User: The target is the DIX domain of Caenorhabditis briggsae Axin-like protein 1: EIQKLTVELRYENDVPMVAKISANQSVTLRYFRHLFGLHYSDNCRFFFKSTCEDGSAHYQWTLLFQDDDILPVFQNRITAICRMCP
The starting design is a 94-residue minibinder: SVASIKKVPVGGYTLALYFDKNGDLLAVKLIDENGNVVDEAEFDPVPEDEIEVEVYLAMADGKLVPFGTLAARQARRVFRRLRRFFLRRFARRQ

Predicted structure:
């Protein structure tokens, strides 16, 4: 059975929007934008929950810009926060 | 026709979800604190052969509010409406 990948997006402190998709390959930022209907004209920075490589914390927030960036998966979930740019 | 309605509080507003007898999402309305509908969308039934996305909203208590399984295009419409609402609220806070 194909396992579903949970993808979560929250704007600032608002409630998260959640999509569950088939997990058959890595998710790029381009695909993530398409999934949630995001446009580049949106003045928004995306931070993704990721493994803290040096082990100093349980997790860290990674800022990603490039459409070909592969989104980190943490605890079987892609967790994103959108921070609006002034 | 509408068979059930689920209402969920979202930041001082109410999100109303309208479902048919089969549990398929028919409409979404965003209702302000005065009872006014400030945004809405209606949805056609999902064709069986389209790629599907399970759509939810995560509440503060950790519960997932299901919108159901939607075609990718319909899911984007839902997310764009929610995004527009969140962006509008953010702009007011600025």
């Amino acid at each position: 059975e194909i396992q579903k990948l949970t993808v979560e997006l929250r704007y600032e402190n608002d409630v998260p929007m959640v999509a569950k998709i088939s997990a058959n390959q890595s998710v790029t930022l381009r695909y993530f934008r398409h999934l949630f209907g995001l446009h580049y004209s949106d003045n928004c920075r995306f931070f993704f929950k990721s493994t803290c490589e040096d082990g100093s914390a349980h997790y860290q927030w990674t800022l990603l810009f490039q459409d070909d960036d592969i989104l980190p998966v943490f605890q079987n979930r892609i967790t994103a926060i959108c921070r609006m740019c002034p | 026709s509408v068979a059930s309605i689920k209402k969920v509080p979202v930041g001082g507003y109410t999100l109303a979800l309208y479902f048919d007898k089969n549990g398929d999402l028919l409409a979404v309305k965003l209702i302000d604190e005065n009872g006014n509908v400030v945004d809405e969308a209606e949805f056609d039934p999902v064709p069986e052969d389209e790629i599907e996305v399970e759509v939810y909203l995560a509440m503060a208590d950790g519960k997932l509010v299901p919108f159901g399984t939607l075609a990718a295009r319909q899911a984007r419409r839902v997310f764009r409406r929610l995004r527009r609402f969140f962006l509008r609220r953010f702009a007011r806070r600025q």
Where do they meet?

Advisor: Binder strand 5 pairs with the target backbone at P16, V18 and K20. Binder helix 1 covers target Y11, M17 and F36, a hydrophobic patch bordered by acidic D14 and D42. All structures and binding effects here are computed rather than measured.

User: What does a step with A72E and L87V do?

Advisor: It ranks higher and becomes the template, the design that further edits build on. In helix 1, E72 hydrogen-bonds to target Y31, which alanine did not reach, while V87 keeps target Y11 but loses M84. Either edit could supply the gain.

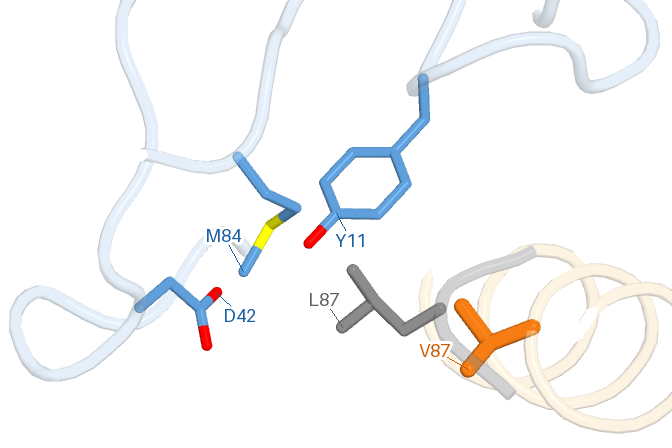
L87V, with the old side chain gray, the new one orange, and target Y11, D42 and M84 blue. In every panel, a dashed line is a polar contact in that particular model; the description keeps to bonds found in a majority of the models.

User: What about V53F with R83I?

Advisor: Predicted binding is far weaker, with no reliable placement of the binder. In the template, strand residue V53 nestles against target A19, I21 and L35, and helix residue R83 meets target Y11. Phenylalanine may be too bulky for valine's space.

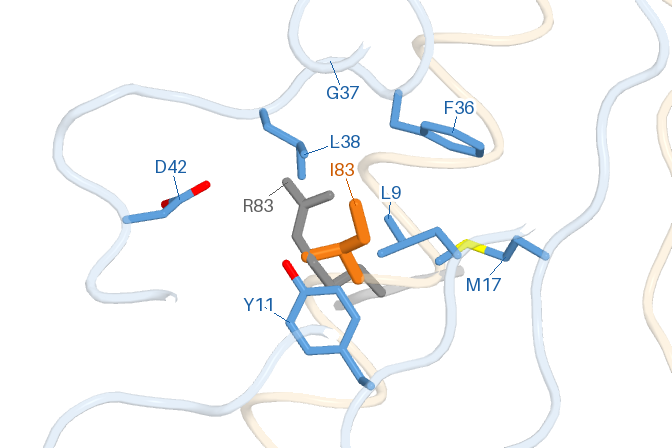
R83I near target Y11, M17, L38 and D42.

User: And L57A with A58L, in strand 5?

Advisor: This ranks far lower, and the complex is uncertain. Binder L57 normally covers target V15 and M17, while A58 pairs with target P16. Trimming L57 plausibly removes needed hydrophobic contact.

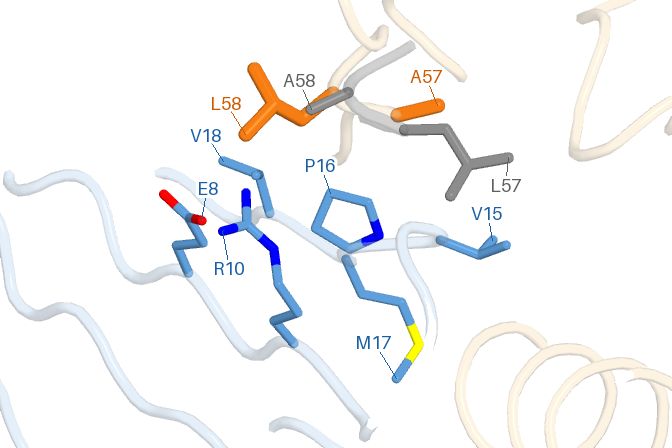
A58L and L57A beside target V15, P16 and M17.

User: How do R76T and F90T fare?

Advisor: The ranking is essentially unchanged, so the template stays. R76 lay along target H34, L35 and G37, hydrogen-bonding to H34; threonine bonds to the backbone of H34 and L35, perhaps compensating. Farther along the helix, F90 had no stable contact in this template, and T90 only grazes target D14.

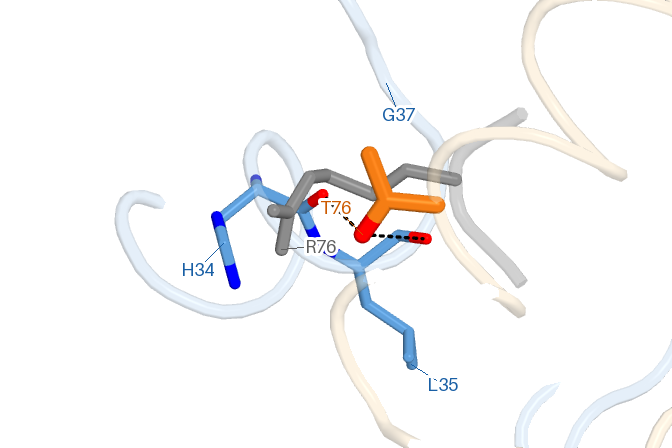
R76T beside target H34, L35 and G37.

User: N36D and E72A?

Advisor: The pair is predicted to bind more weakly. Binder loop position 36 makes no lasting contact either way, whereas A72 gives up the hydrogen bond to target Y31, the likelier cause.

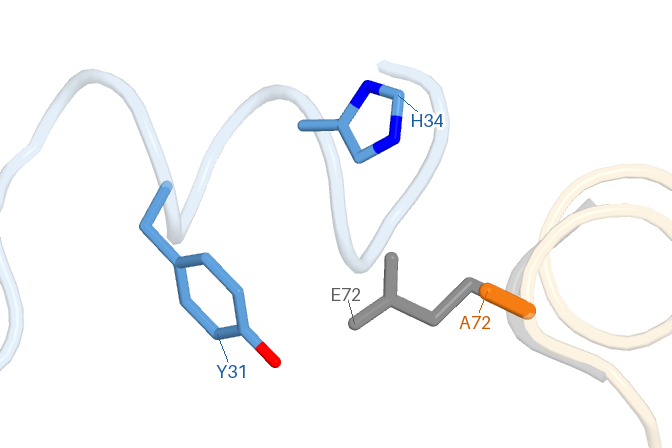
E72A near target Y31 and H34.

User: What happens with Y56M and F90S?

Advisor: The design ranks far lower and cannot be placed confidently. Binder Y56 pairs with the backbone of target V18 and rests against V18 and K20. With F90 lacking a steady partner, losing that flat tyrosine ring is the more plausible explanation.

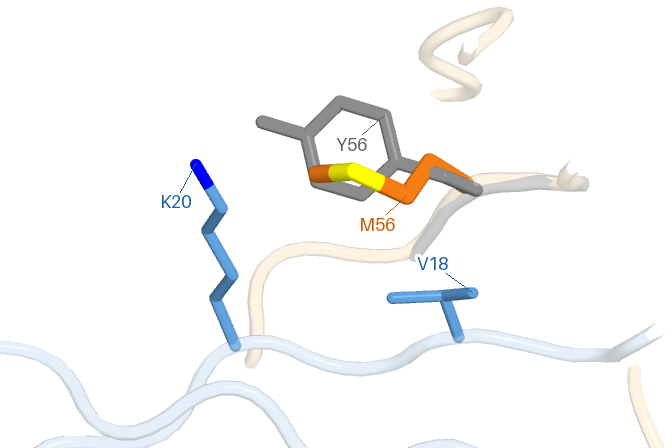
Y56M beside target V18 and K20.

User: L57M with R76Y?

Advisor: Much weaker binding is predicted, without a trustworthy pose. Flexible methionine may fit target V15 and M17 less well than branched leucine, or a rigid tyrosine may not suit arginine's place beside target H34.

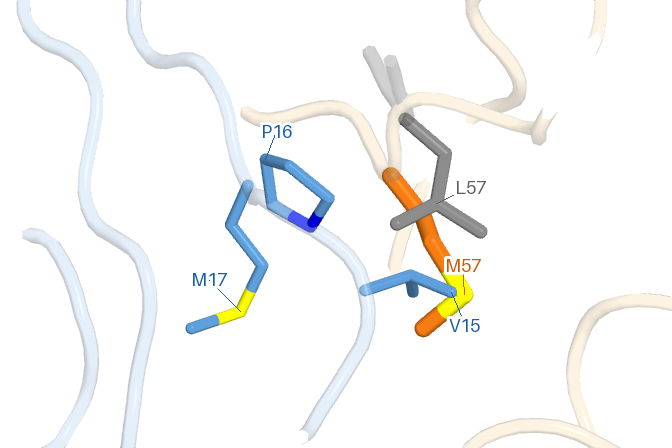
L57M near target V15, P16 and M17.

User: And V55K with L57A?

Advisor: It ranks far lower, with the binding arrangement unresolved. Strand residue V55 only brushes target V18, while L57 covers target V15 and M17. Every replacement of L57 has accompanied a large drop, suggesting leucine matters, though none isolates it.

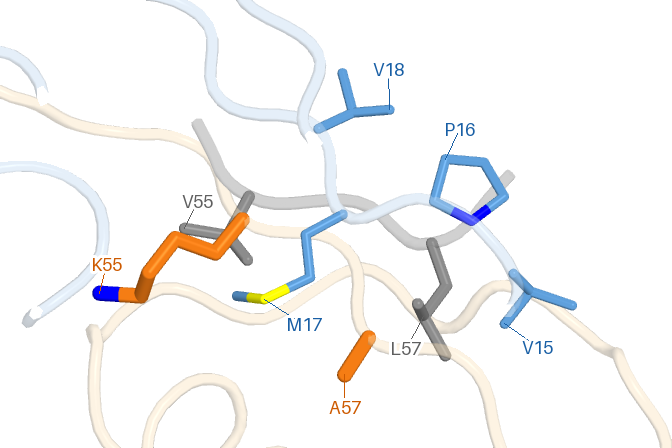
L57A and V55K opposite target V15, M17 and V18.

User: What do F79Y and R83M do in the helix?

Advisor: They are predicted to bind far more weakly, and the new contacts are uncertain. F79 sits among target M17, V18, A19 and F36, where an added hydroxyl could be costly to bury. Replacing R83 beside target Y11 may contribute too.

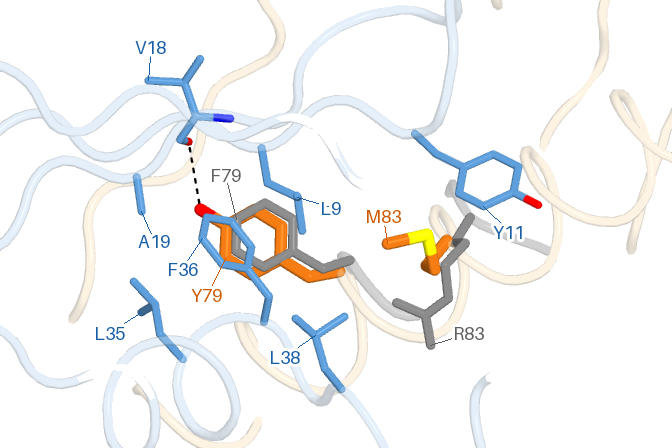
F79Y and R83M among target Y11, A19, F36 and L38.

User: How about A58L with R83F?

Advisor: This step is predicted to bind much more tightly, and both edits enter the template. Where R83 met only target Y11, F83 also reaches M17, L38, D42 and C82, apparently filling a largely hydrophobic hollow. Binder R80 gains a hydrogen bond to target H39 and a salt bridge to D42. L58 keeps alanine's pairing with target P16. The contacts point toward F83, but the effects are not separated.

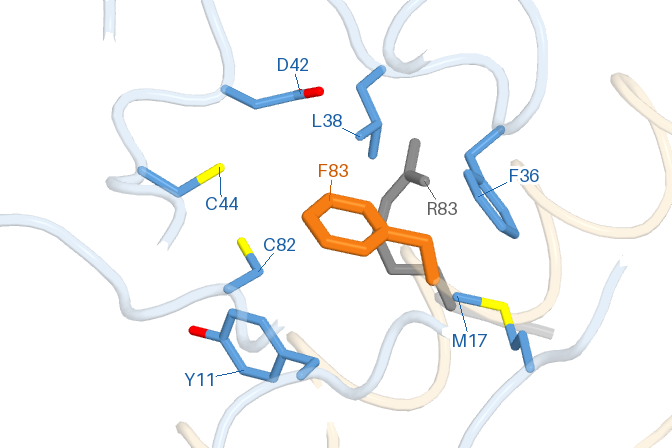
R83F among target Y11, M17, L38, D42 and C82.

User: V87I and F90R?

Advisor: Together they rank far lower. I87 retains target Y11 but loses M84, which V87 touches in this template. R90 meets target Y11 and E12, as F90 now does. Elsewhere, binder E54 loses its salt bridge to target K4, and binder F86 leaves target V15. These shifts do not clearly explain so large a drop.

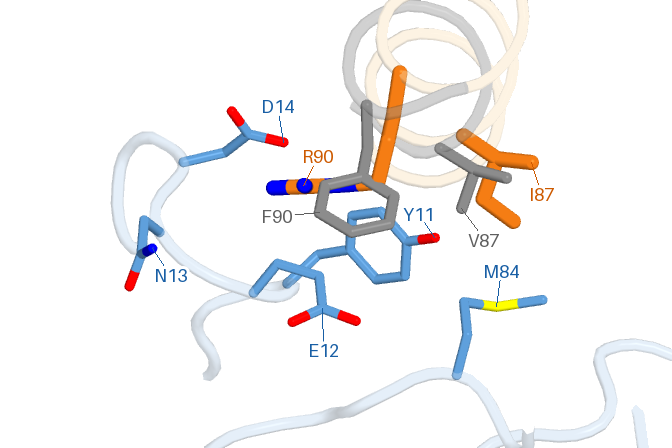
F90R and V87I near target Y11, E12 and M84.

User: What about L82K with F86K?

Advisor: Binding is expected to be far weaker, and no dependable pose emerges. Both helix residues covered target M17, with F86 also touching target Y11, D14 and V15. Charged lysines probably suit this mostly nonpolar surface poorly.

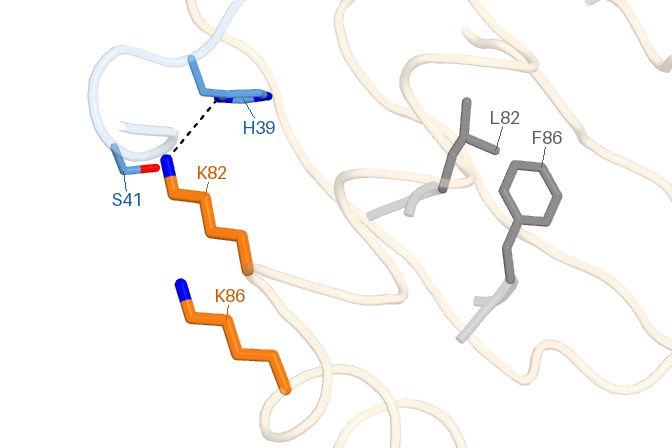
F86K and L82K, with the old binder laid onto the new pose and target H39 and S41 drawn.

User: And G11Y with F90R?

Advisor: That ranks slightly higher and becomes the template. Unlike glycine, the binder's new loop tyrosine reaches the target, hydrogen-bonding to D14 and the backbone of V15. R90 keeps phenylalanine's contacts and adds a salt bridge to target D14, although binder E54 loses its bridge to target K4. Since F90R also appeared in a much lower-ranked pair, its own value is unclear.

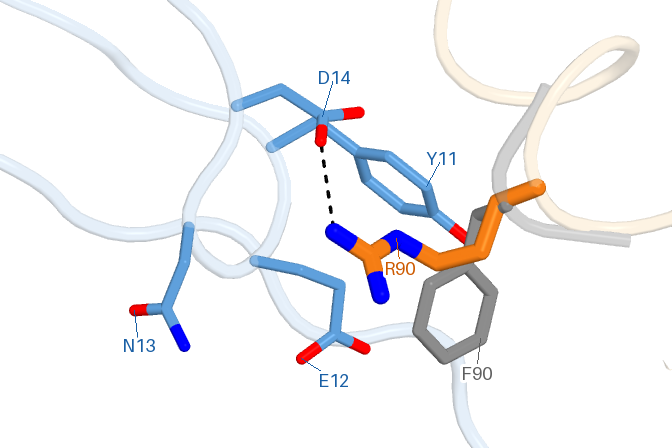
F90R beside target Y11, E12 and D14.

User: L58Y and R76E?

Advisor: The variant is predicted to bind more weakly. Y58 preserves the pairing with target P16 and adds contact with V18, but E76 loses the hydrogen bond to target H34. Binder V53 also leaves target A19 and L35, so the strand may sit less well.

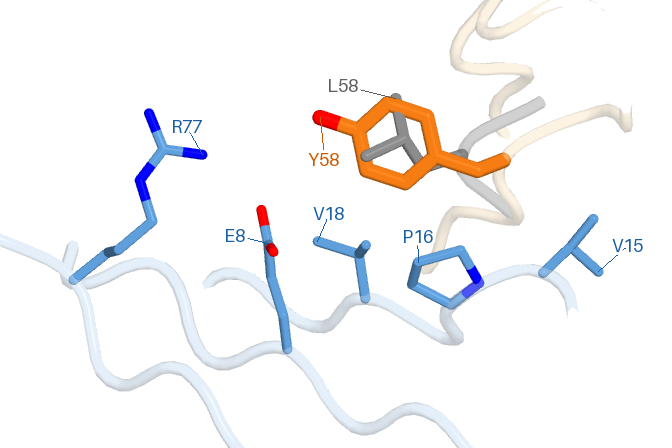
L58Y near target V15, P16 and V18.

User: What follows from binder edits Y11D and F83A?

Advisor: The design ranks lower. Binder D11 trades tyrosine's hydrogen bonds for a negative charge close to target D14. A83 touches only target Y11, and binder R80 loses its hydrogen bonds to target G37 and H39. Both charge repulsion and an emptied hollow could contribute.

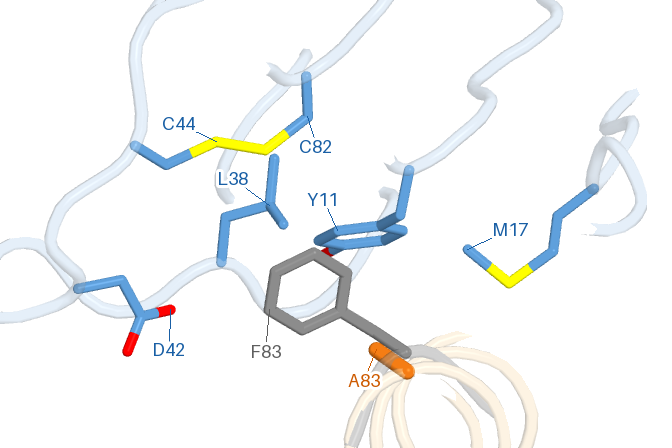
F83A among target Y11, M17, L38 and C82.

User: And L58A with V87L?

Advisor: Restoring these starting residues weakens predicted binding. Both keep their target partners, P16 for position 58 and Y11 and M84 for position 87. However, binder V53 loses target A19 and L35, and binder F86 loses target V15. Side-chain shape may therefore affect how the surrounding interface settles.

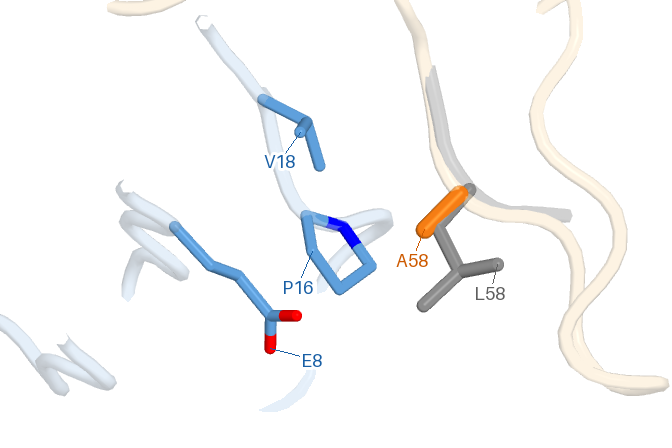
L58A beside target E8, P16 and V18.

User: What about Y11A and V87R on the binder?

Advisor: They rank slightly lower. R87 keeps valine's partners and adds a salt bridge and a backbone hydrogen bond at target D42. Meanwhile, A11 releases target D14 and V15, and binder R89 and R90 lose their bridges to D14. The losses seem to narrowly outweigh the gains.

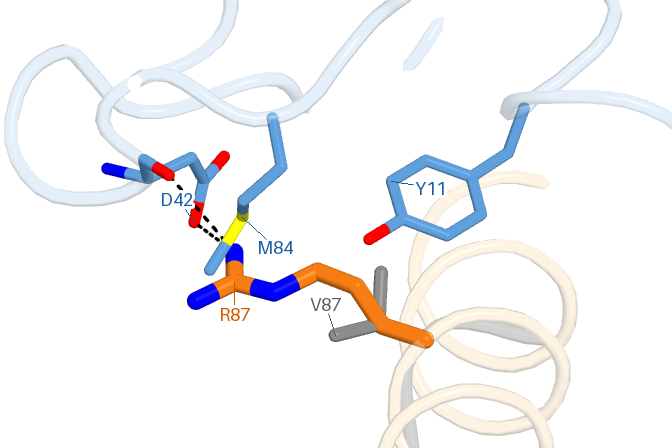
V87R near target Y11, D42 and M84.

User: Which design ranks highest overall?

Advisor: The template carrying G11Y, A58L, A72E, R83F, L87V and F90R. It has a confidently modelled interface and is predicted to bind much more tightly than the start.
Its sequence is: SVASIKKVPVYGYTLALYFDKNGDLLAVKLIDENGNVVDEAEFDPVPEDEIEVEVYLLMADGKLVPFGTLAERQARRVFRRLFRFFVRRRARRQ

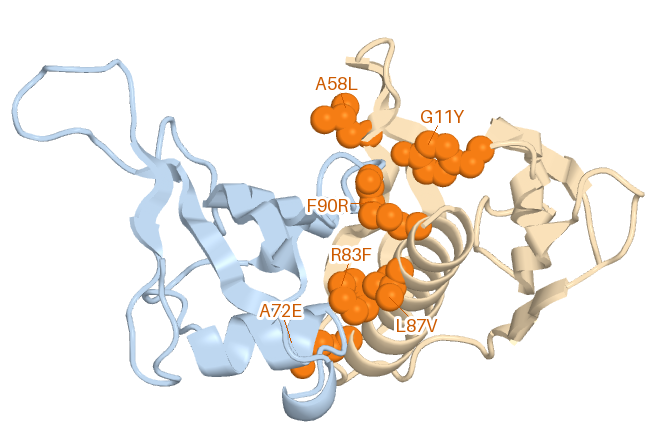
The whole final complex, with the target pale blue, the binder pale orange and side chains that differ from the start as orange spheres.

User: What does this target want from a binder?

Advisor: The predictions favor a paired strand beside a hydrophobic helix face. On the binder strand, that means compact V53, backbone pairing through E54, aromatic Y56 and leucines at 57 and 58. On the helix, it means phenylalanines at 79, 83 and 86, with L82 and V87, covering the surface around target M17 and Y11.

Around the rim, they favor polar partners: binder E72 for target Y31, a hydrogen-bond donor at 76 for target H34, R80 for target H39 and D42, and binder Y11, R89 and R90 for target D14.

They disfavor extra bulk at 53, replacing Y56 or L57, a hydroxyl at 79, lysines at 82 and 86, alanine at 83 and an acid facing target D14. Because the edits come in pairs, each single-position preference remains an inference.